Redesigning a minibinder for an eL8/eL30/eS12/Gadd45 domain protein

The target is a ribosomal protein eL8/eL30/eS12/Gadd45 domain-containing protein from Eubacteriales: MTEETASKVAGFLGLCTRAGQLISGQEACVGAIRGGQASLAFLDEGASENTRKRLKDACRSHNVPLYGMPPGRIGRAVGKDGRMAVCIASGSMAQRLVELLQAEISMNQESPVLHPTEK

The starting design is a 78-residue minibinder: QSLEEEFDELYDDVEDRLDDLPDSEEGKKIKKEFRETIDDAKDYFEEAKKSGDADFPNQAQIIMEALNVVRSKIAAAQ

The predicted pose of the binder on its target:
């Protein structure tokens, strides 16, 4: 993810938080993804292998796109320093953010941590 | 018509609905919470517009969806 894209995403994560559409924390995110309540996830690139594996496995199993963010950006964006994992509640904000990310990544030839079709 | 006109109309509609919430302790909490949200949405809209990014239409749509979510939450609180 480019720095420009990361800045846009960080802004939108803040907005999702204020609109009550953000779910934060590894356990909460995995539960929401498994329950069909979240449809987009983000992971700090500095996250531990265990955190990465758990979130990646849940996203893969439920076809939820997962994107990596530069270290520290998620925590600053959501006002919780050190937060490694967040996801966006299923709905119109998540859908449009996925569309934006897919367009940005295609143009910049970036790869997500887990693309929905990477099973 | 234009994305700016659409945003302004949606913003004004949401602000009016927010102001119509009852003057109770619950209504005051909801007004404060969502006032901050719509203020941030306006700031992000203006920043995206100033950037001149070709991606502005997509960014504007996400920001307007946040206002739609707020409007739905206001309706549910009534």
């Amino acid at each position: 993810m480019t720095e420009e894209t990361a800045s846009k995403v960080a802004g939108f994560l803040g907005l999702c938080t204020r609109a009550g559409q953000l779910i934060s924390g590894q356990e909460a995110c995995v539960g929401a993804i498994r329950g069909g309540q979240a449809s987009l996830a983000f992971l700090d690139e500095g996250a531990s292998e265990n955190t990465r594996k758990r979130l990646k496995d849940a996203c893969r199993s439920h076809n939820v796109p997962l994107y990596g963010m530069p270290p520290g950006r998620i925590g600053r964006a959501v006002g919780k320093d050190g937060r490694m994992a967040v996801c966006i509640a299923s709905g119109s904000m998540a859908q449009r953010l996925v569309e934006l990310l897919q367009a940005e990544i295609s143009m910049n030839q970036e790869s997500p941590v887990l693309h929905p079709t990477e099973k | 018509q234009s994305l700016e006109e659409e945003f302004d109309e949606l913003y004004d509609d949401v602000e009016d609905r927010l102001d119509d919430l009852p003057d109770s302790e619950e209504g005051k909490k909801i007004k404060k919470e969502f006032r901050e949200t719509i203020d941030d949405a306006k700031d992000y809209f203006e920043e995206a517009k100033k950037s001149g990014d070709a991606d502005f239409p997509n960014q504007a749509q996400i920001i307007m969806e946040a206002l739609n979510v707020v409007r739905s939450k206001i309706a549910a609180a009534q």

The target's site has a hydrophobic center of Phe12, Leu15, Met93, Leu97 and Leu100, bordered by charged Lys8, Arg18, Arg96 and Glu104. The binder covers it with its second and third helices and their connecting loop. All structures and binding outcomes here are computed predictions, not measurements. Mutations are always in the binder, and the residues they touch are the target's.

How does binding fare with glutamine in place of Glu36, serine in place of Tyr44, arginine in place of Ala66 and isoleucine in place of Val69? Glu36 grazes Arg18, Tyr44 meets Gly11 and Leu15, Ala66 touches Leu15 and Met93, and Val69 touches Gln21 and Met93. Predicted binding is severely impaired, with no reliable placement of the binder. Arginine may crowd the hydrophobic center, but no mutation can be singled out.

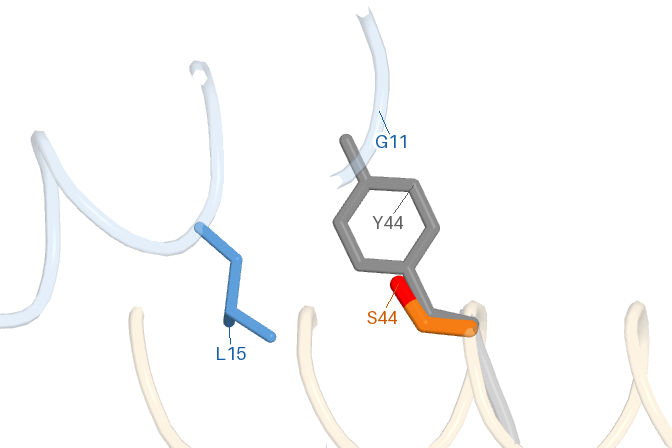
Serine (orange) in place of Tyr44 (gray), overlaid on the earlier pose, with target Gly11 and Leu15 (blue). Only one of the repeated predictions is pictured each time, with dashes for its possible hydrogen bonds; the discussion ignores those that don't recur across predictions.

What happens to engagement with lysine in place of Ala41 and phenylalanine in place of Tyr44? On the second helix, Ala41 grazes Leu15 and Tyr44 hydrogen-bonds to Gly11's backbone. Engagement is predicted to be far weaker, and no convincing complex forms. Burying a charge beside Leu15 could be responsible, though the tyrosine hydroxyl disappears too.

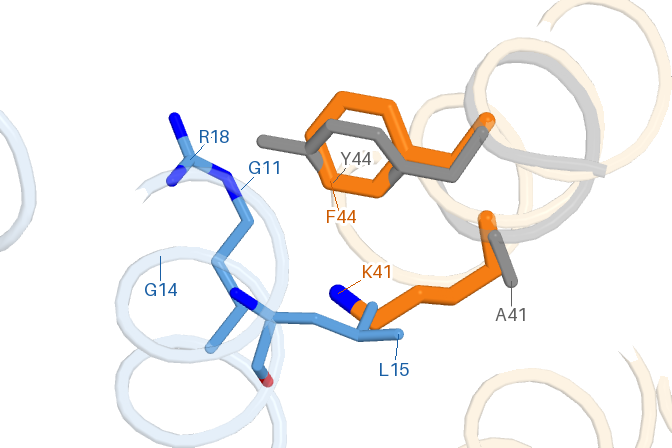
Phe44 and Lys41 overlaid on the earlier pose, with target Gly11, Leu15 and Arg18.

Is binding preserved, improved or reduced with isoleucine in place of Asn58 and aspartate in place of Glu65? On the third helix, Asn58 touches Leu100, while Glu65 hydrogen-bonds to Ser92 and forms a salt bridge with Arg96. Predicted binding improves greatly, and both mutations are carried forward. Those contacts all persist. Isoleucine plausibly suits the nonpolar Leu100 better, and the shorter acid may hold its partners with less flexibility, but their contributions cannot be separated.

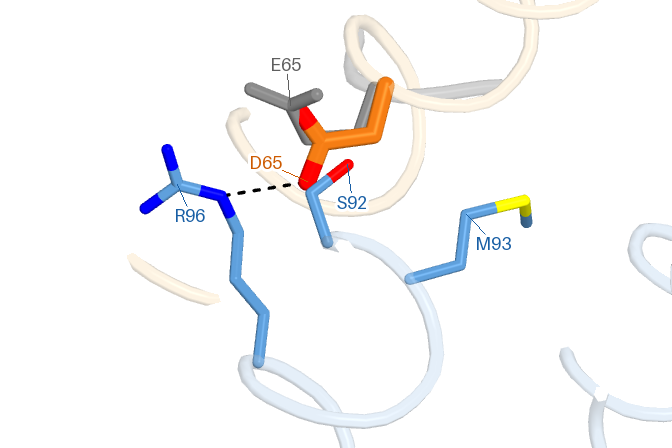
Aspartate in place of Glu65, with target Ser92, Met93 and Arg96.

How does binding respond to asparagine in place of both Ser2, which has no steady target contact, and Asp65, the partner of Arg96? Modelled binding is impaired. Asn65 hydrogen-bonds to Ser92's backbone but loses the salt bridge, suggesting that the charge matters.

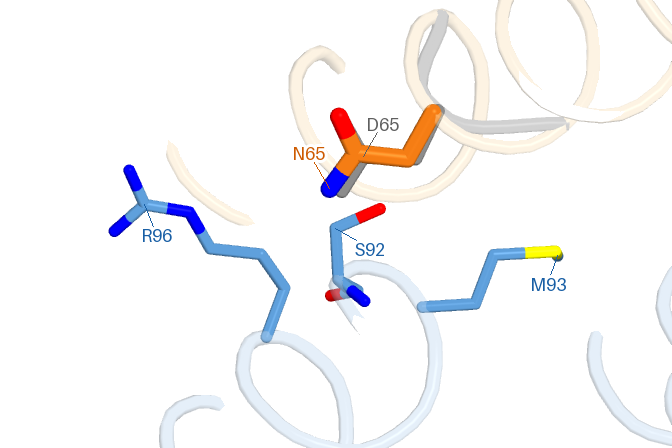
Asparagine in place of Asp65, with target Ser92, Met93 and Arg96.

What follows for engagement from arginine in place of Ile58, which touches Leu100, and valine in place of Ala66, against Leu15 and Met93? Weaker engagement is predicted. Both keep their neighbors and Arg58 adds Glu99, but the binder's Thr37 loses its hydrogen bond to Arg18's backbone. Extra bulk may nudge the second helix away.

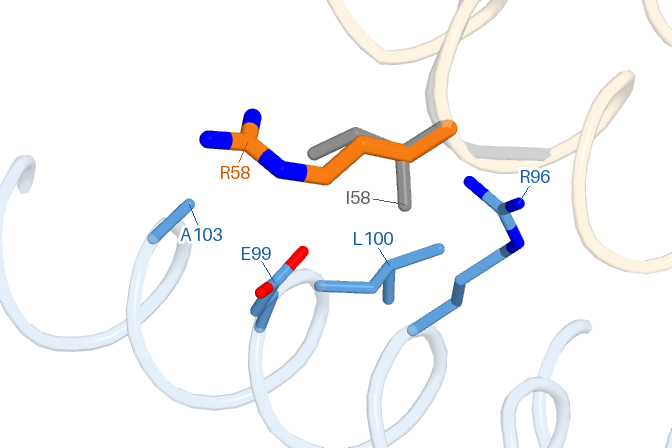
Arginine in place of Ile58, with target Glu99 and Leu100.

Does binding hold, rise or fall with valine in place of both Asp55 and Ile63? Asp55, in the loop, pairs with Lys8 but lies near the similarly charged Glu104; Ile63 rests on Phe12 and Leu15. Predicted binding falls. Val55 touches Lys8 and Leu100 without a salt bridge, and Val63 hardly reaches its partners, which may loosen the hydrophobic center.

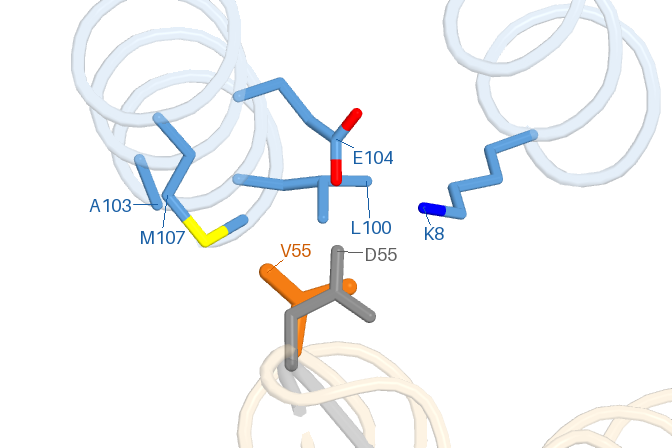
Valine in place of Asp55, with target Lys8, Leu100 and Glu104.

How does binding fare with proline in place of Asp40 and threonine in place of Asp65? These acids pair with Arg18 and Arg96, respectively. Computed binding is severely impaired, leaving the binder's position uncertain. Proline probably disrupts the second helix, and threonine cannot supply the charge.

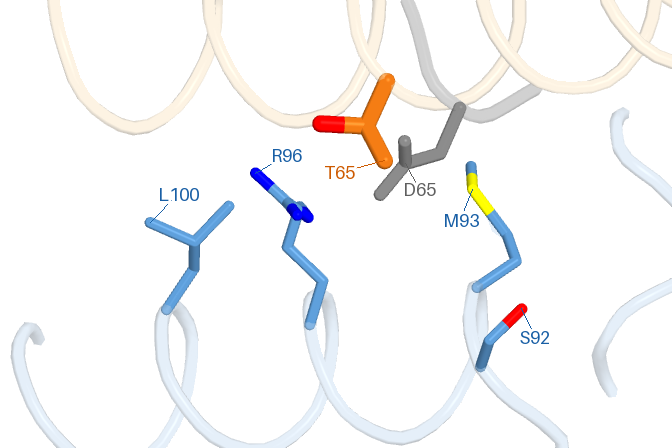
Threonine in place of Asp65, with target Ser92, Met93 and Arg96.

What happens to engagement with asparagine in place of Glu33 and alanine in place of Asp53? Glu33 grazes Arg18, and Asp53 pairs with Lys8 near Glu4. Little change is predicted, and neither mutation is kept. Asn33 still grazes Arg18, while Ala53 makes no steady contact. Losing an attraction and a repulsion together may roughly cancel.

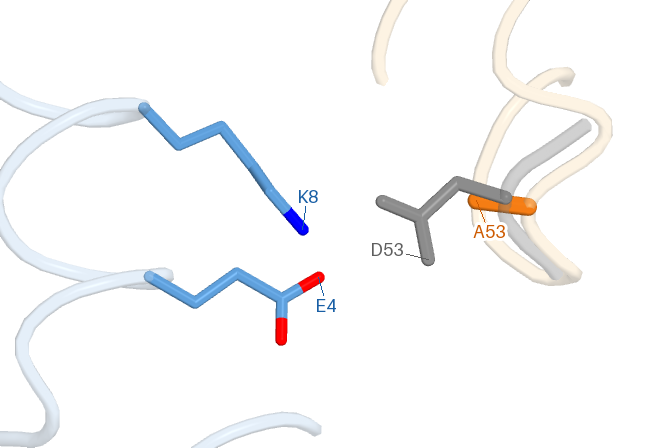
Alanine in place of Asp53, with target Glu4 and Lys8.

Is binding preserved, improved or reduced with valine in place of Glu36, glutamate in place of Asp53, serine in place of Asp65 and tyrosine in place of Val69? The original acids pair with Arg18, Lys8 and Arg96, respectively, and Val69 touches Gln21. Predicted binding is reduced. Glu53 keeps its salt bridge and Tyr69 adds Met93, but the bridges from positions 36 and 65 vanish, a likely cost.

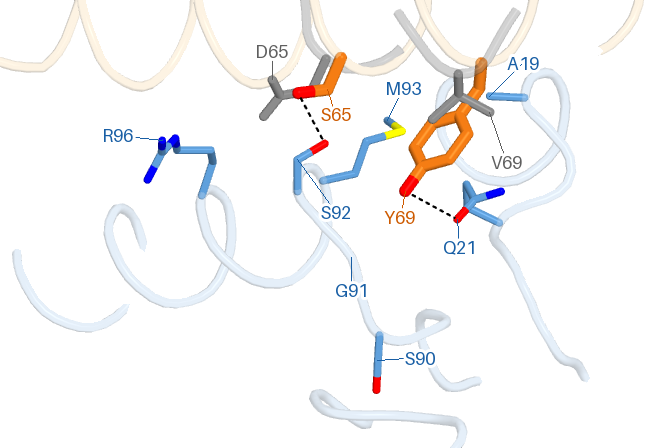
Serine in place of Asp65 and tyrosine in place of Val69, with target Gln21, Ser92, Met93 and Arg96.

How does binding respond to leucine in place of Glu33, asparagine in place of Asp53, valine in place of Ile58 and glycine in place of Ala66? Their current partners include Arg18, Lys8, Leu100 and Leu15, respectively. Modelled binding is impaired. Val58 still meets Leu100, but the others make little or no contact. Glycine may contribute by leaving a gap and loosening the helix.

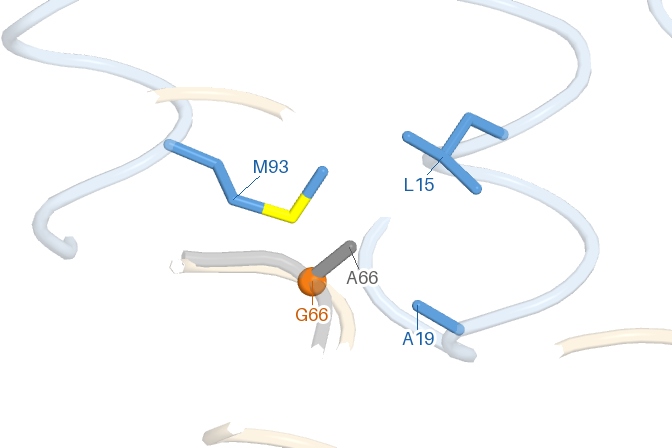
Glycine in place of Ala66, with target Leu15, Ala19 and Met93.

What follows for engagement from threonine in place of Asp55, which pairs with Lys8 and touches Leu100 near Glu104? Stronger engagement is predicted, making this the best design so far. Thr55 gives up Lys8, keeps Leu100 and hydrogen-bonds to Glu104. Turning repulsion into a hydrogen bond, which the earlier valine's side chain cannot make, probably explains the gain.

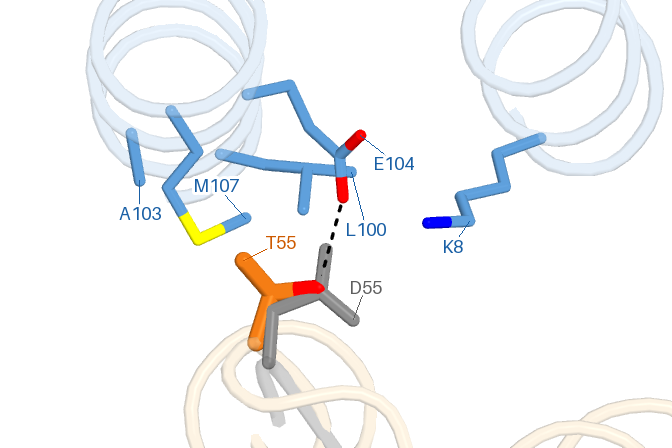
Threonine in place of Asp55, with target Lys8, Leu100 and Glu104.

Does binding hold, rise or fall with lysine in place of Glu15 and serine in place of Asp40? Glu15 has no steady target contact, while Asp40 pairs with Arg18. Predicted binding rises, and both mutations stay. Ser40 hydrogen-bonds to Arg18, which also gains contacts with the binder's Glu36 and Tyr44. Serine may let the arginine settle better, though Lys15, still off the interface, could help indirectly.

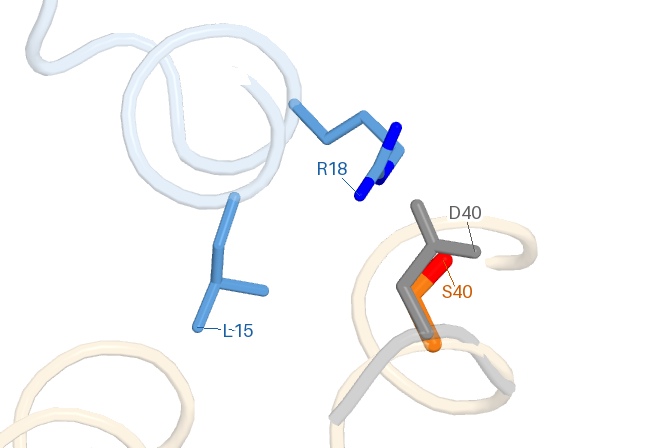
Serine in place of Asp40, with target Leu15 and Arg18.

How does binding fare with leucine in place of Lys28, Ile30 and Tyr44, and valine in place of Thr37? The first two lack steady target contacts; Tyr44 hydrogen-bonds to Gly11 and Arg18, and Thr37 to Arg18's backbone. Computed binding improves, and all four are carried forward. Those hydrogen bonds go, but Leu44 lies against Gly11, Phe12 and Leu15, and Val37 against Arg18 and Ala19. Nonpolar contact seems sufficient here, while Leu28 and Leu30 might help the fold. This also points suspicion toward Lys41 in the earlier phenylalanine variant.

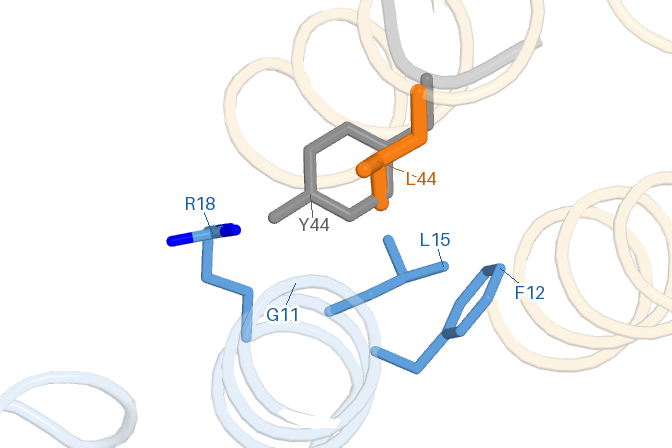
Leucine in place of Tyr44, with target Gly11, Phe12, Leu15 and Arg18.

What happens to engagement with threonine in place of Gln61 and leucine in place of Ile62? Gln61 hydrogen-bonds to Arg96, and Ile62 nestles among Phe12, Arg96, Leu97 and Leu100. Little change is predicted, so neither is adopted. Thr61 touches Arg96 without the hydrogen bond, and Leu62 trades Leu100 for Met93, apparently an even exchange overall.

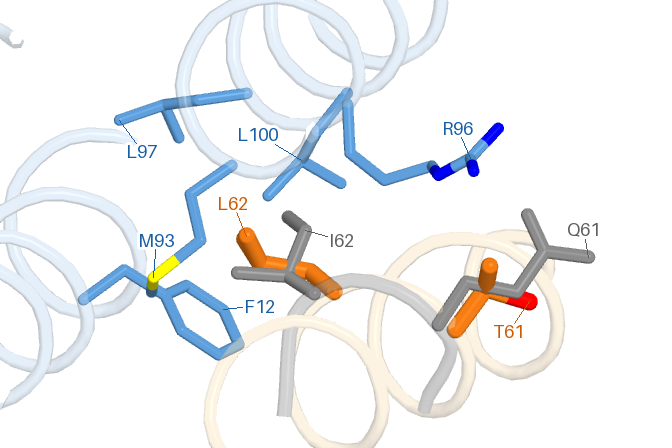
Leucine in place of Ile62 and threonine in place of Gln61, with target Phe12, Met93, Arg96 and Leu97.

Is binding preserved, improved or reduced with leucine in place of Ala54, a loop residue grazing Met107? Predicted binding is preserved, and alanine stays. Leu54 rests against Met107, but this contact may be too peripheral to matter.

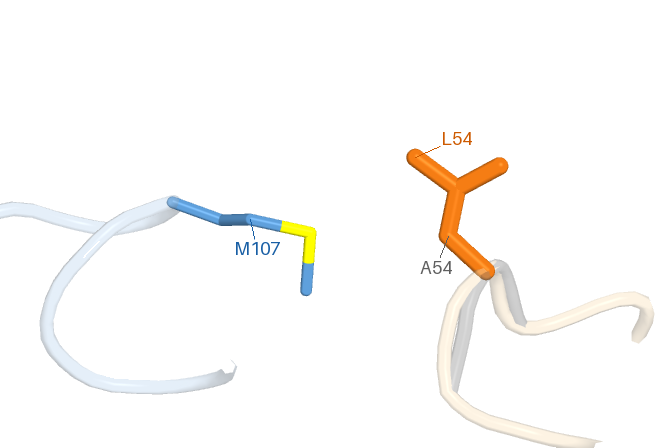
Leucine in place of Ala54, with target Met107.

How does binding respond to tryptophan in place of Asp65, the partner of Ser92 and Arg96? Modelled binding is severely impaired, with no dependable bound arrangement. The large, neutral ring cannot form the salt bridge and probably does not fit.

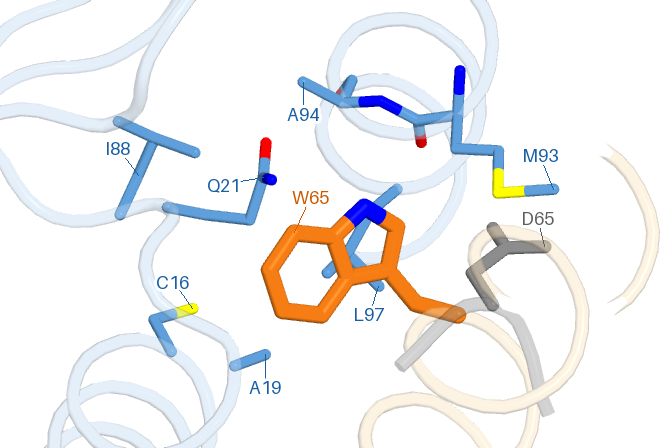
Tryptophan in place of Asp65, with target Cys16, Ala19, Met93 and Leu97.

What follows for engagement from aspartate in place of Ser40, beside Arg18, and glutamine in place of Leu44, against Gly11, Phe12 and Leu15? Little change is predicted, and neither is kept. Asp40 restores its salt bridge and touches Leu15, while Gln44 leaves Leu15 and hydrogen-bonds to Gly11's backbone. The gains and losses seem to balance.

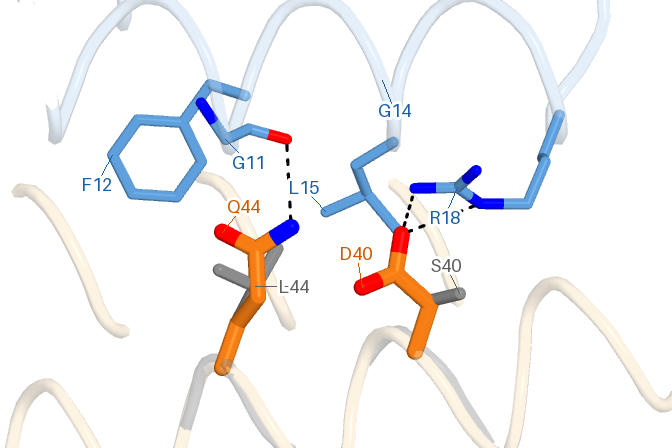
Glutamine in place of Leu44 and aspartate in place of Ser40, with target Gly11, Phe12, Leu15 and Arg18.

The best design overall, predicted to bind far better than the start, carries Lys15, Leu28, Leu30, Val37, Ser40, Leu44, Thr55, Ile58 and Asp65: QSLEEEFDELYDDVKDRLDDLPDSEEGLKLKKEFREVIDSAKDLFEEAKKSGDATFPIQAQIIMDALNVVRSKIAAAQ

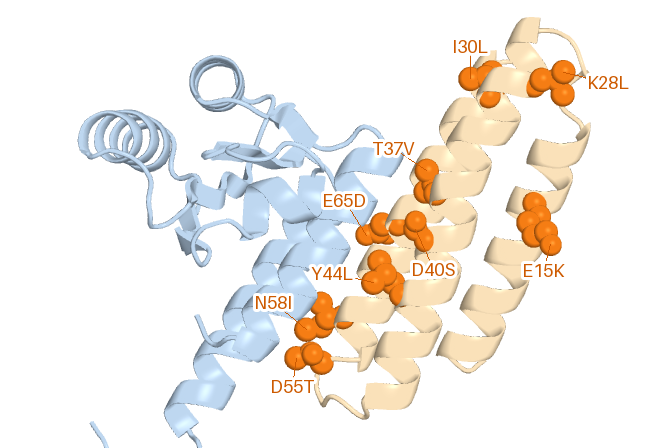
The final complex, with the target pale blue, the binder pale orange and the changed side chains as orange spheres.

The predictions favor a binder that covers the target's hydrophobic center with Leu44, Ile58, Ile62, Ile63 and a small Ala66. Around these, they favor aspartate at 65 for the target's Ser92 and Arg96, threonine at 55 for its Glu104, and Val37 and Ser40 beside its Arg18. Binder positions 40, 44, 53, 54, 61 and 62 tolerate some alternatives.

They disfavor losing the acid at 65, especially to a bulky ring. With less certainty, because these mutations never come alone, they also argue against resizing Ala66, shortening Ile63, or placing lysine at 41 or proline at 40.